The target was a bacterial HTH araC/xylS-type domain-containing protein.

Target sequence: MLLSKSGDTLFNLADQEGRYGRIAAVLQEIHTNYSSTLNVADLANAANMSVSSFHTAFRNVTLESPIQYIKKVRLNKGRELICFQGKRVNEAADMVGYSSAAQFSREFKRQFNLAPKDAAHQAA

Starting nanobody (VHH), numbered sequentially along the chain: QVQLVESGGGLVQAGGSLRLSCAASRSSVRLYLMGWYRQAPGKQRELVADIYDDGSTFYADSVKGRFTIARDNAKNTAYLQMNSLKPEDTAVYYCNAEDEDRINEQLWGQGTQVTVSS

Here is the predicted structure of the unmutated complex.
Amino acid sequence: MLLSKSGDTLFNLADQEGRYGRIAAVLQEIHTNYSSTLNVADLANAANMSVSSFHTAFRNVTLESPIQYIKKVRLNKGRELICFQGKRVNEAADMVGYSSAAQFSREFKRQFNLAPKDAAHQAA
Amino acid sequence: QVQLVESGGGLVQAGGSLRLSCAASRSSVRLYLMGWYRQAPGKQRELVADIYDDGSTFYADSVKGRFTIARDNAKNTAYLQMNSLKPEDTAVYYCNAEDEDRINEQLWGQGTQVTVSS
């Protein structure tokens, strides 16, 4: 059932659905490859969007910027490695794609309100 | 292509002050994180302070209360105000930044010498 009174409205709805689907595919890519070096230009290209359009669409879907979202995914996986797999903090940071364990620890504490070493002790 | 340019280092007496600046060479880049590390002779490079694009800050314990970091996002410039300097603060200070769109790619400046005489 088409609600459009013009082709422009129908094209706009189809374009929106295509953009949502392409963002969903990017989210799946992030969750699969979160530890890789990720470049927003490459993600935007994979979604067939300009970087500017990609930032807008991504925030509309996730309510976060791409870097904020990717950092949260990495930190959640880092916590899992530390708390449930017994990895050392430096090892977990490297495994989830941080080049600096110090930065990992600060962002971890900001996200979870708990330092990584303290999270390891609570799980022990 | 984007370079970080530090300025403001030099020689200062203990108890004195210096202000470091770090500017990106091109204004179109969006920097998620800016900050300073320092490296004294024979020691590992250590974080001094950093500031995220939302204004959140971090300071090493050794500089809390003496150093203040700030940034001007329109100019892609960060500032480190260093007060009550001690000989132990003597080091090469390196500006560091993370590009919002190039995750895990760190930008580094050339470094600026800070020397604090007793």
């Amino acid at each position: 059932m088409l609600l459009s009174k013009s082709g422009d409205t129908l094209f706009n709805l189809a374009d929106q659905e295509g953009r949502y689907g392409r963002i969903a595919a990017v989210l799946q890519e992030i969750h699969t490859n979160y530890s890789s070096t990720l470049n927003v230009a490459d993600l935007a290209n994979a979604a067939n969007m300009s970087v500017s359009s990609f930032h807008t669409a991504f925030r509309n879907v996730t309510l976060e910027s791409p870097i904020q979202y990717i950092k949260k995914v990495r930190l959640n996986k880092g916590r899992e490695l530390i708390c449930f797999q017994g990895k050392r903090v430096n090892e977990a940071a490297d495994m989830v794609g941080y080049s600096s364990a110090a930065q990992f620890s600060r962002e971890f504490k900001r996200q979870f309100n708990l330092a990584p070493k303290d999270a390891a002790h609570q799980a022990a | 292509q984007v370079q970080l340019v530090e300025s403001g280092g030099g020689l200062v007496q203990a108890g004195g002050s210096l202000r470091l600046s770090c500017a990106a060479s091109r204004s179109s880049v969006r920097l998620y994180l800016m900050g300073w590390y320092r490296q004294a002779p024979g020691k590992q490079r250590e974080l001094v302070a950093d500031i995220y694009d939302d204004g959140s800050t971090f300071y090493a314990d050794s500089v809390k209360g003496r150093f203040t970091i700030a940034r001007d996002n329109a100019k892609n410039t960060a500032y480190l105000q260093m007060n009550s300097l001690k000989p132990e603060d003597t080091a090469v200070y390196y500006c560091n930044a993370e590009d919002e769109d190039r995750i895990n790619e760190q930008l580094w400046g050339q470094g600026t010498q800070v020397t604090v005489s007793s």

All structures and binding outcomes here are computational predictions, and none was measured in an assay.

## Candidate 1: position 101

Methionine in place of Asp101, in the binder's CDR3, ranked worse than the starting design, which remained the baseline. Both residues lay against target Val40 and made a backbone hydrogen bond with it. Methionine also reached target Val51 but gave up the aspartate's hydrogen bond to target His55, suggesting that this polar link mattered more than added hydrophobic contact.

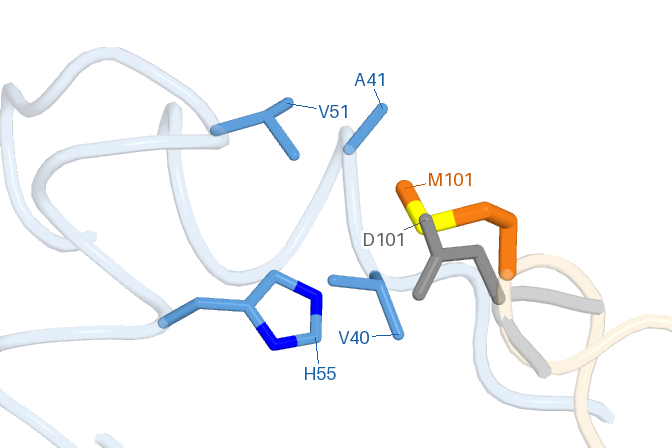
Methionine in place of Asp101, with the old side chain gray, the new one orange, and target Val40, Ala41, Val51 and His55 blue. Here and below, any dashes link polar atoms that lie close in one sampled model; only those that persist from model to model count as bonds in the text.

## Candidate 2: positions 101 and 103

Phenylalanine in place of both Asp101 and Ile103, in CDR3, was predicted to impair binding severely. In the baseline, Asp101 engaged target Val40 and His55, while Ile103 rested on target Ile67 and Ile70 and paired with the backbone of Leu38. The mutant could not be placed reliably on the target, so no contacts explained the drop.

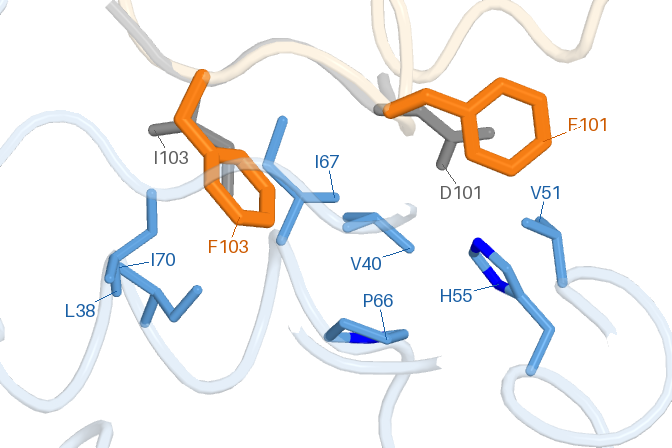
Phenylalanine in place of Asp101 and Ile103, with target Leu38, Val40, His55, Ile67 and Ile70.

## Candidate 3: position 98

Isoleucine in place of Glu98, in CDR3, was predicted to be harmful. The glutamate had formed a salt bridge with target Lys71 and a hydrogen bond with target Gln103, whereas isoleucine only grazed Gln103. Binder Ile103 also lost its backbone bond to target Leu38. These losses apparently outweighed any relief from removing a negative charge near target Glu107.

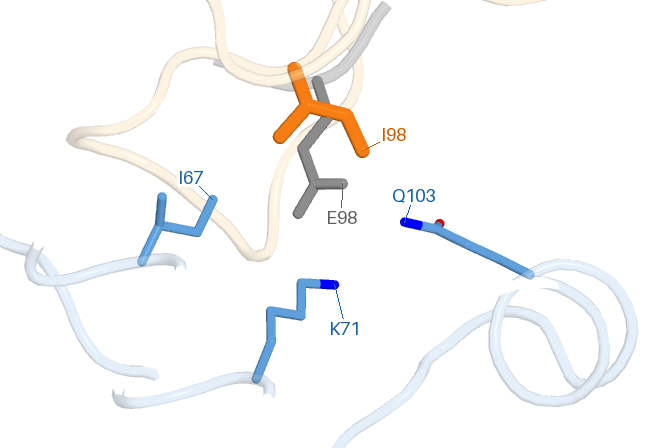
Isoleucine in place of Glu98, with target Ile67, Lys71 and Gln103.

## Candidate 4: positions 101 and 106

With tyrosine in place of Asp101 and threonine in place of Gln106, both in CDR3, the design ranked far worse. Tyrosine lay against target Val40, Val51 and His55 without the aspartate's hydrogen bonds, and threonine lost the glutamine's light contact with target Ser99 and Gln103. Binder Glu100 picked up a bond to His55, but Ile103 no longer paired with target Leu38. Disrupted backbone pairing was a plausible cause, though neither mutation could be blamed alone.

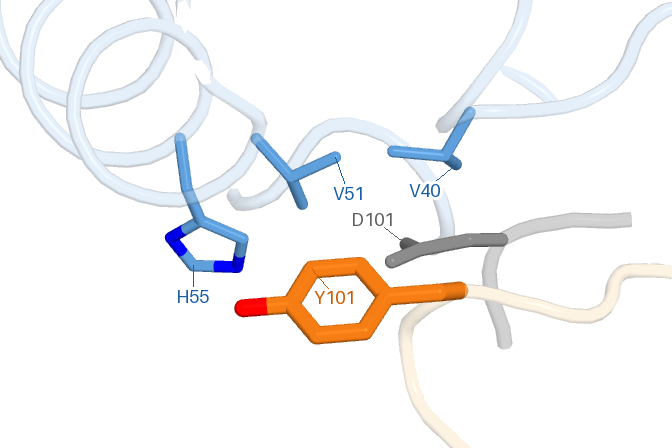
Tyrosine in place of Asp101, with target Val40, Val51 and His55.

## Candidate 5: position 104

Glycine in place of Asn104, in CDR3, was predicted to improve binding and entered the baseline. Asparagine had hydrogen-bonded to target Arg74 and the backbone of target Gly97, while glycine only brushed those residues and Thr37. The contacts did not explain the gain. Glycine may have allowed a less strained loop conformation.

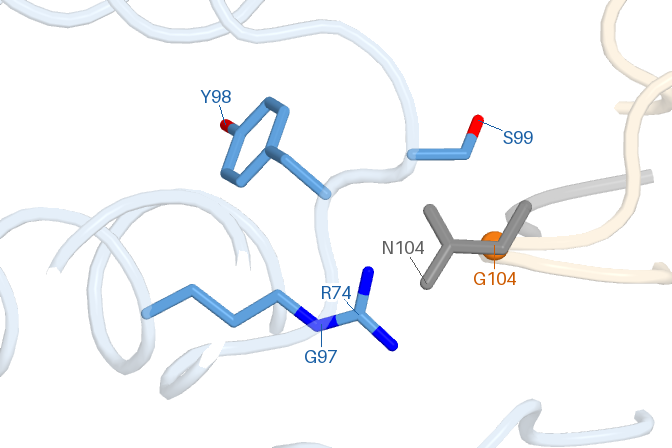
Glycine in place of Asn104, with target Arg74, Gly97, Tyr98 and Ser99.

## Candidate 6: positions 32 and 52

Tryptophan in place of both Tyr32 in CDR1 and Tyr52 in CDR2 ranked about level with the baseline, and neither was kept. Residue 32 stayed on target Ile67 but traded Lys71 for Gln68. Residue 52 stayed on target Arg110 but lost its packing and hydrogen bond with Glu107. New contacts may have compensated, as binder Tyr37 and Leu47 reached target Arg106 and binder Glu105 met target Thr37.

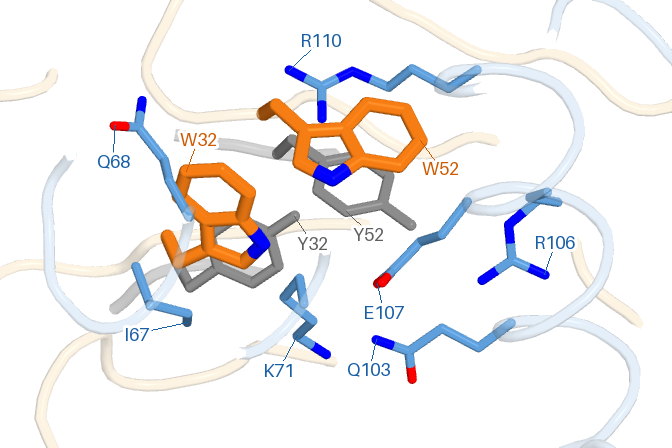
Tryptophan in place of Tyr32 and Tyr52, with target Ile67, Gln68, Lys71, Glu107 and Arg110.

## Candidate 7: positions 32 and 33

Glutamine in place of Tyr32 and tyrosine in place of Leu33, in CDR1, were together predicted to be helpful, and both were carried forward. Gln32 retained contact with target Ile67 and Lys71 and added a hydrogen bond to the lysine, a natural partner for its amide oxygen. Tyr33 sat against target Gln103, as leucine had.

Binder Tyr37 gained a hydrogen bond to Gln103 as binder Glu98 lost its own, and binder Leu47 and Asp50 settled against target Arg106. The benefit could not be assigned to either mutation separately.

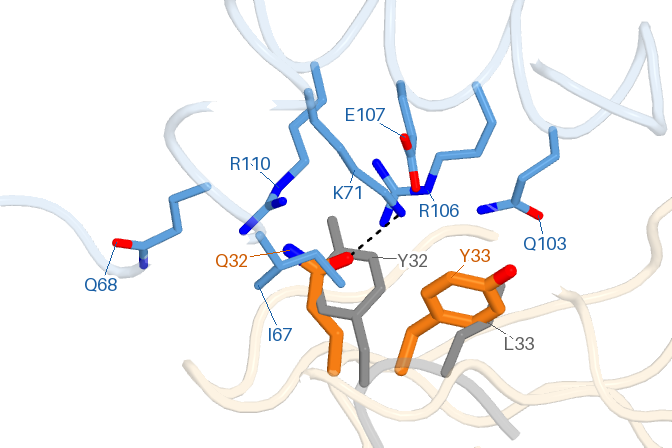
Glutamine in place of Tyr32 and tyrosine in place of Leu33, with target Ile67, Lys71, Gln103 and Arg106.

## Candidate 8: position 56

Aspartate in place of Ser56, in CDR2, ranked better and gave the new baseline. Serine had scarcely reached target Arg106 and Arg110, but aspartate formed salt bridges with both. Binder Gln106 also gained a hydrogen bond to target Gln103. The added carboxylate probably helped by complementing this positive patch, alongside binder Asp50 and Asp54.

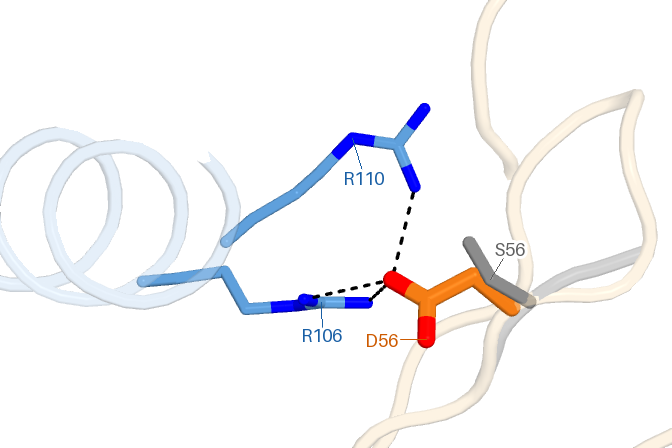
Aspartate in place of Ser56, with target Arg106 and Arg110.

## Candidate 9: position 106

Histidine in place of Gln106, in CDR3, was predicted to impair binding. Glutamine had rested against target Gln103 and hydrogen-bonded to it and to Ser99, but histidine kept only the bond to Gln103. Among other rearrangements, binder Gln32 lost its bond to target Lys71, and binder Glu98 replaced Tyr37 in bonding to Gln103. The rigid ring seemed less able than the flexible glutamine to span this site.

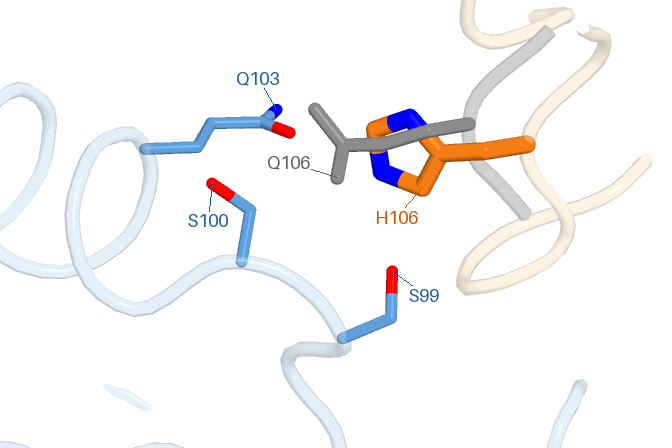
Histidine in place of Gln106, with target Ser99, Ser100 and Gln103.

## Candidate 10: position 101

Proline in place of Asp101 ranked far below the baseline. The backbone bond with target Val40 survived, but the residue's packing there and its hydrogen bond to target His55 did not. Binder Tyr37 and Tyr52 also lost their bonds to target Gln103, although Glu98 gained one. Proline's constrained ring may have compounded the loss of the polar side chain.

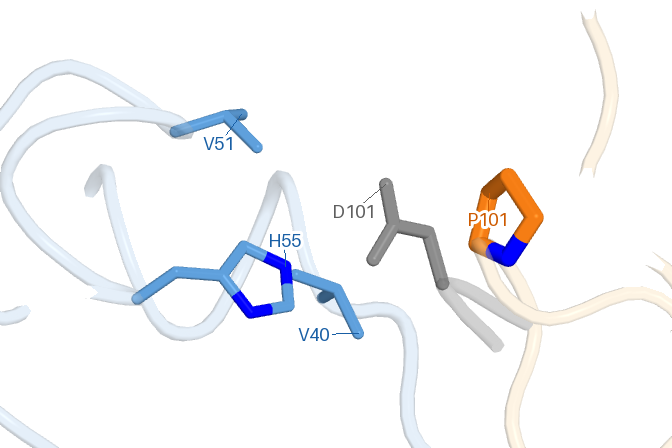
Proline in place of Asp101, with target Val40, Val51 and His55.

## Candidate 11: position 58

Tyrosine in place of Phe58, in CDR2, was predicted to be harmless but no better, so the baseline stood. Either ring lay against target Arg106, as aromatic faces often do with arginine, and the added hydroxyl found no partner on the target.

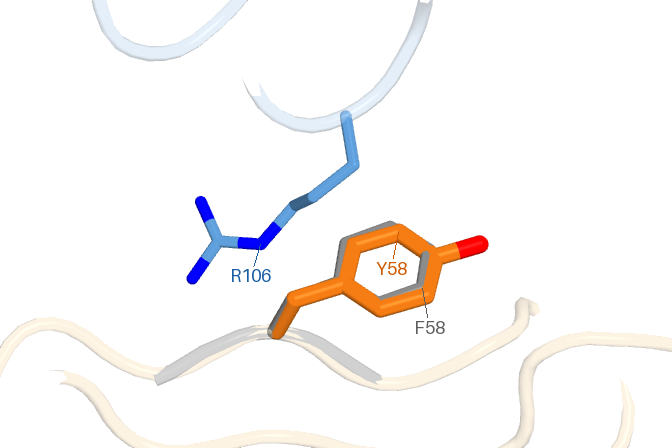
Tyrosine in place of Phe58, with target Arg106.

## Candidate 12: position 101

Asparagine in place of Asp101 left the ranking essentially unchanged and was not adopted. It preserved the backbone bond and packing with target Val40, as well as the hydrogen bond to target His55. Set beside the other replacements here, this suggested that compact shape and hydrogen bonding mattered more than charge.

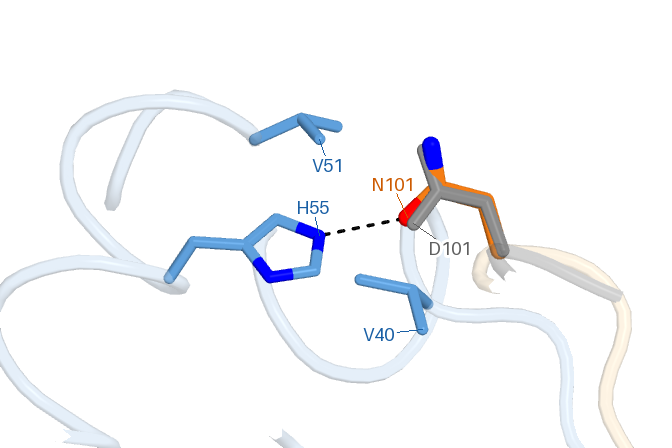
Asparagine in place of Asp101, with target Val40, Val51 and His55.

## Candidate 13: positions 98 and 100

Tyrosine in place of Glu98 with aspartate in place of Glu100, in CDR3, was predicted to be very harmful. Tyrosine contacted target Ile67 and Glu107 and hydrogen-bonded to Gln103, but the salt bridge to target Lys71 was gone. The shorter Asp100 only skimmed Ile67, where glutamate had rested, and binder Tyr33, Leu47 and Tyr52 lost interactions too. The missing salt bridge echoed candidate 3, though either mutation could have contributed.

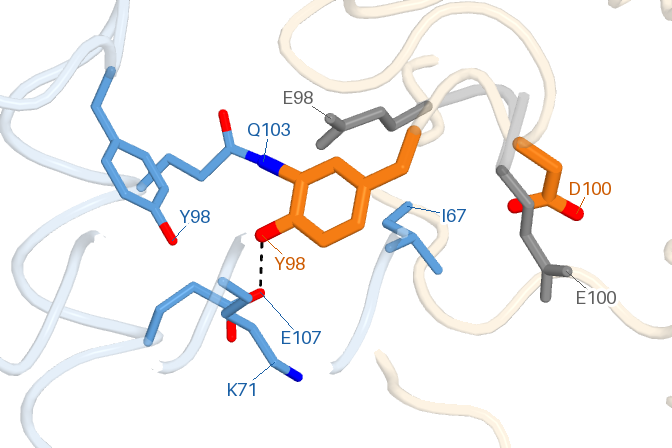
Tyrosine in place of Glu98 and aspartate in place of Glu100, with target Ile67, Lys71, Gln103 and Glu107.

## Candidate 14: position 100

For glutamine in place of Glu100, the prediction was neutral, and the baseline kept glutamate. Both side chains leaned on target Ile67, suggesting that this contact relied on their similar reach and needed no charge.

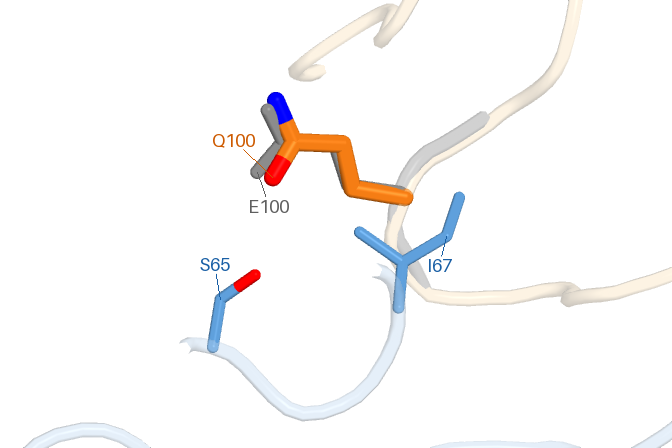
Glutamine in place of Glu100, with target Ser65 and Ile67.

## Candidate 15: position 105

Lysine in place of Glu105, in CDR3, ranked about the same and was not retained. Each made only glancing contact with target Thr37, which probably explained the tolerance for charge reversal. Binder Gln106 lost its bond to target Ser99 without evident cost, so that loss alone was unlikely to account for candidate 9.

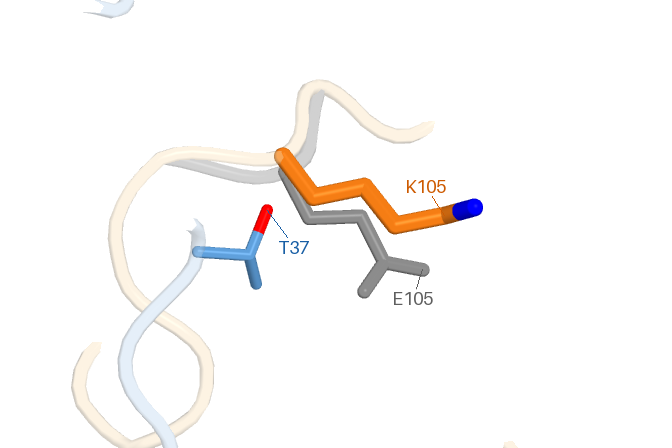
Lysine in place of Glu105, with target Thr37.

## Candidate 16: positions 54 and 58

Phenylalanine in place of Asp54 and arginine in place of Phe58, in CDR2, were together predicted to impair binding greatly. The binder shifted on the target. Residue 54 exchanged its salt bridge with target Arg110 for contact with target Arg59 and Ser65. Residue 58 left target Arg106 and hydrogen-bonded to target Asn113 and the backbone of Arg110.

Binder Asp50 now bridged to Arg110, but the Gln32 bond to target Lys71 and the Tyr33 contact with target Gln103 disappeared. Removing an acid while adding a base probably suited the arginine patch poorly, although the two effects were not separated.

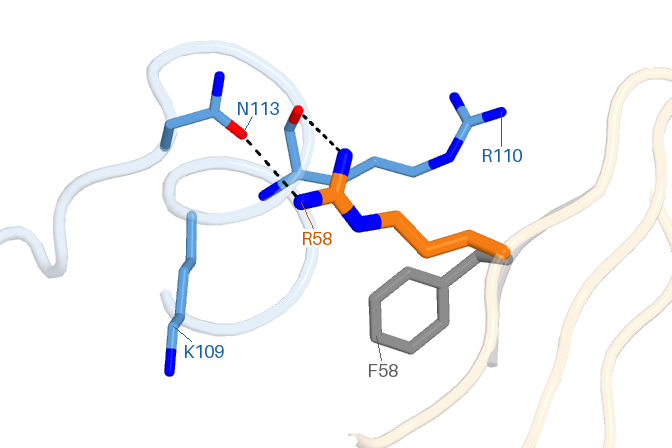
Arginine in place of Phe58, with the old binder overlaid on the new pose and target Lys109, Arg110 and Asn113 drawn.

## The resulting design

Candidate 8 was the best design overall, ranking far better than the start, with a confidently predicted interface. It carried glutamine in place of Tyr32, tyrosine in place of Leu33, aspartate in place of Ser56 and glycine in place of Asn104.

Final sequence: QVQLVESGGGLVQAGGSLRLSCAASRSSVRLQYMGWYRQAPGKQRELVADIYDDGDTFYADSVKGRFTIARDNAKNTAYLQMNSLKPEDTAVYYCNAEDEDRIGEQLWGQGTQVTVSS

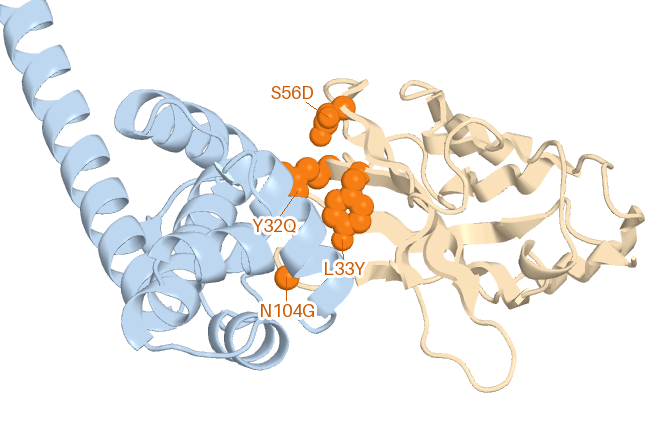
The whole final complex, with the target pale blue, the binder pale orange and the side chains that differ from the start as orange spheres.

The predictions favored an acidic, aromatic CDR2 facing target Arg106 and Arg110, with aspartates at binder positions 50, 54 and 56, tyrosine at 52, and phenylalanine or tyrosine at 58. In CDR1, they favored Gln32 and Tyr33 as a pair, facing target Lys71 and Gln103.

In CDR3, they favored glutamate at 98 for target Lys71, glutamate or glutamine at 100 against target Ile67, and aspartate or asparagine at 101 for target His55. Binder residues 101 and 103 paired with the target backbone at Val40 and Leu38, while Ile103 covered the hydrophobic patch of target Pro66, Ile67 and Ile70. Glycine was preferred at binder position 104 and glutamine at 106, and 105 accepted either charge.

The predictions argued against hydrophobic residues or proline at 101, losing the salt bridge at 98, and combinations that disturbed CDR3's backbone pairing or made CDR2 more positive.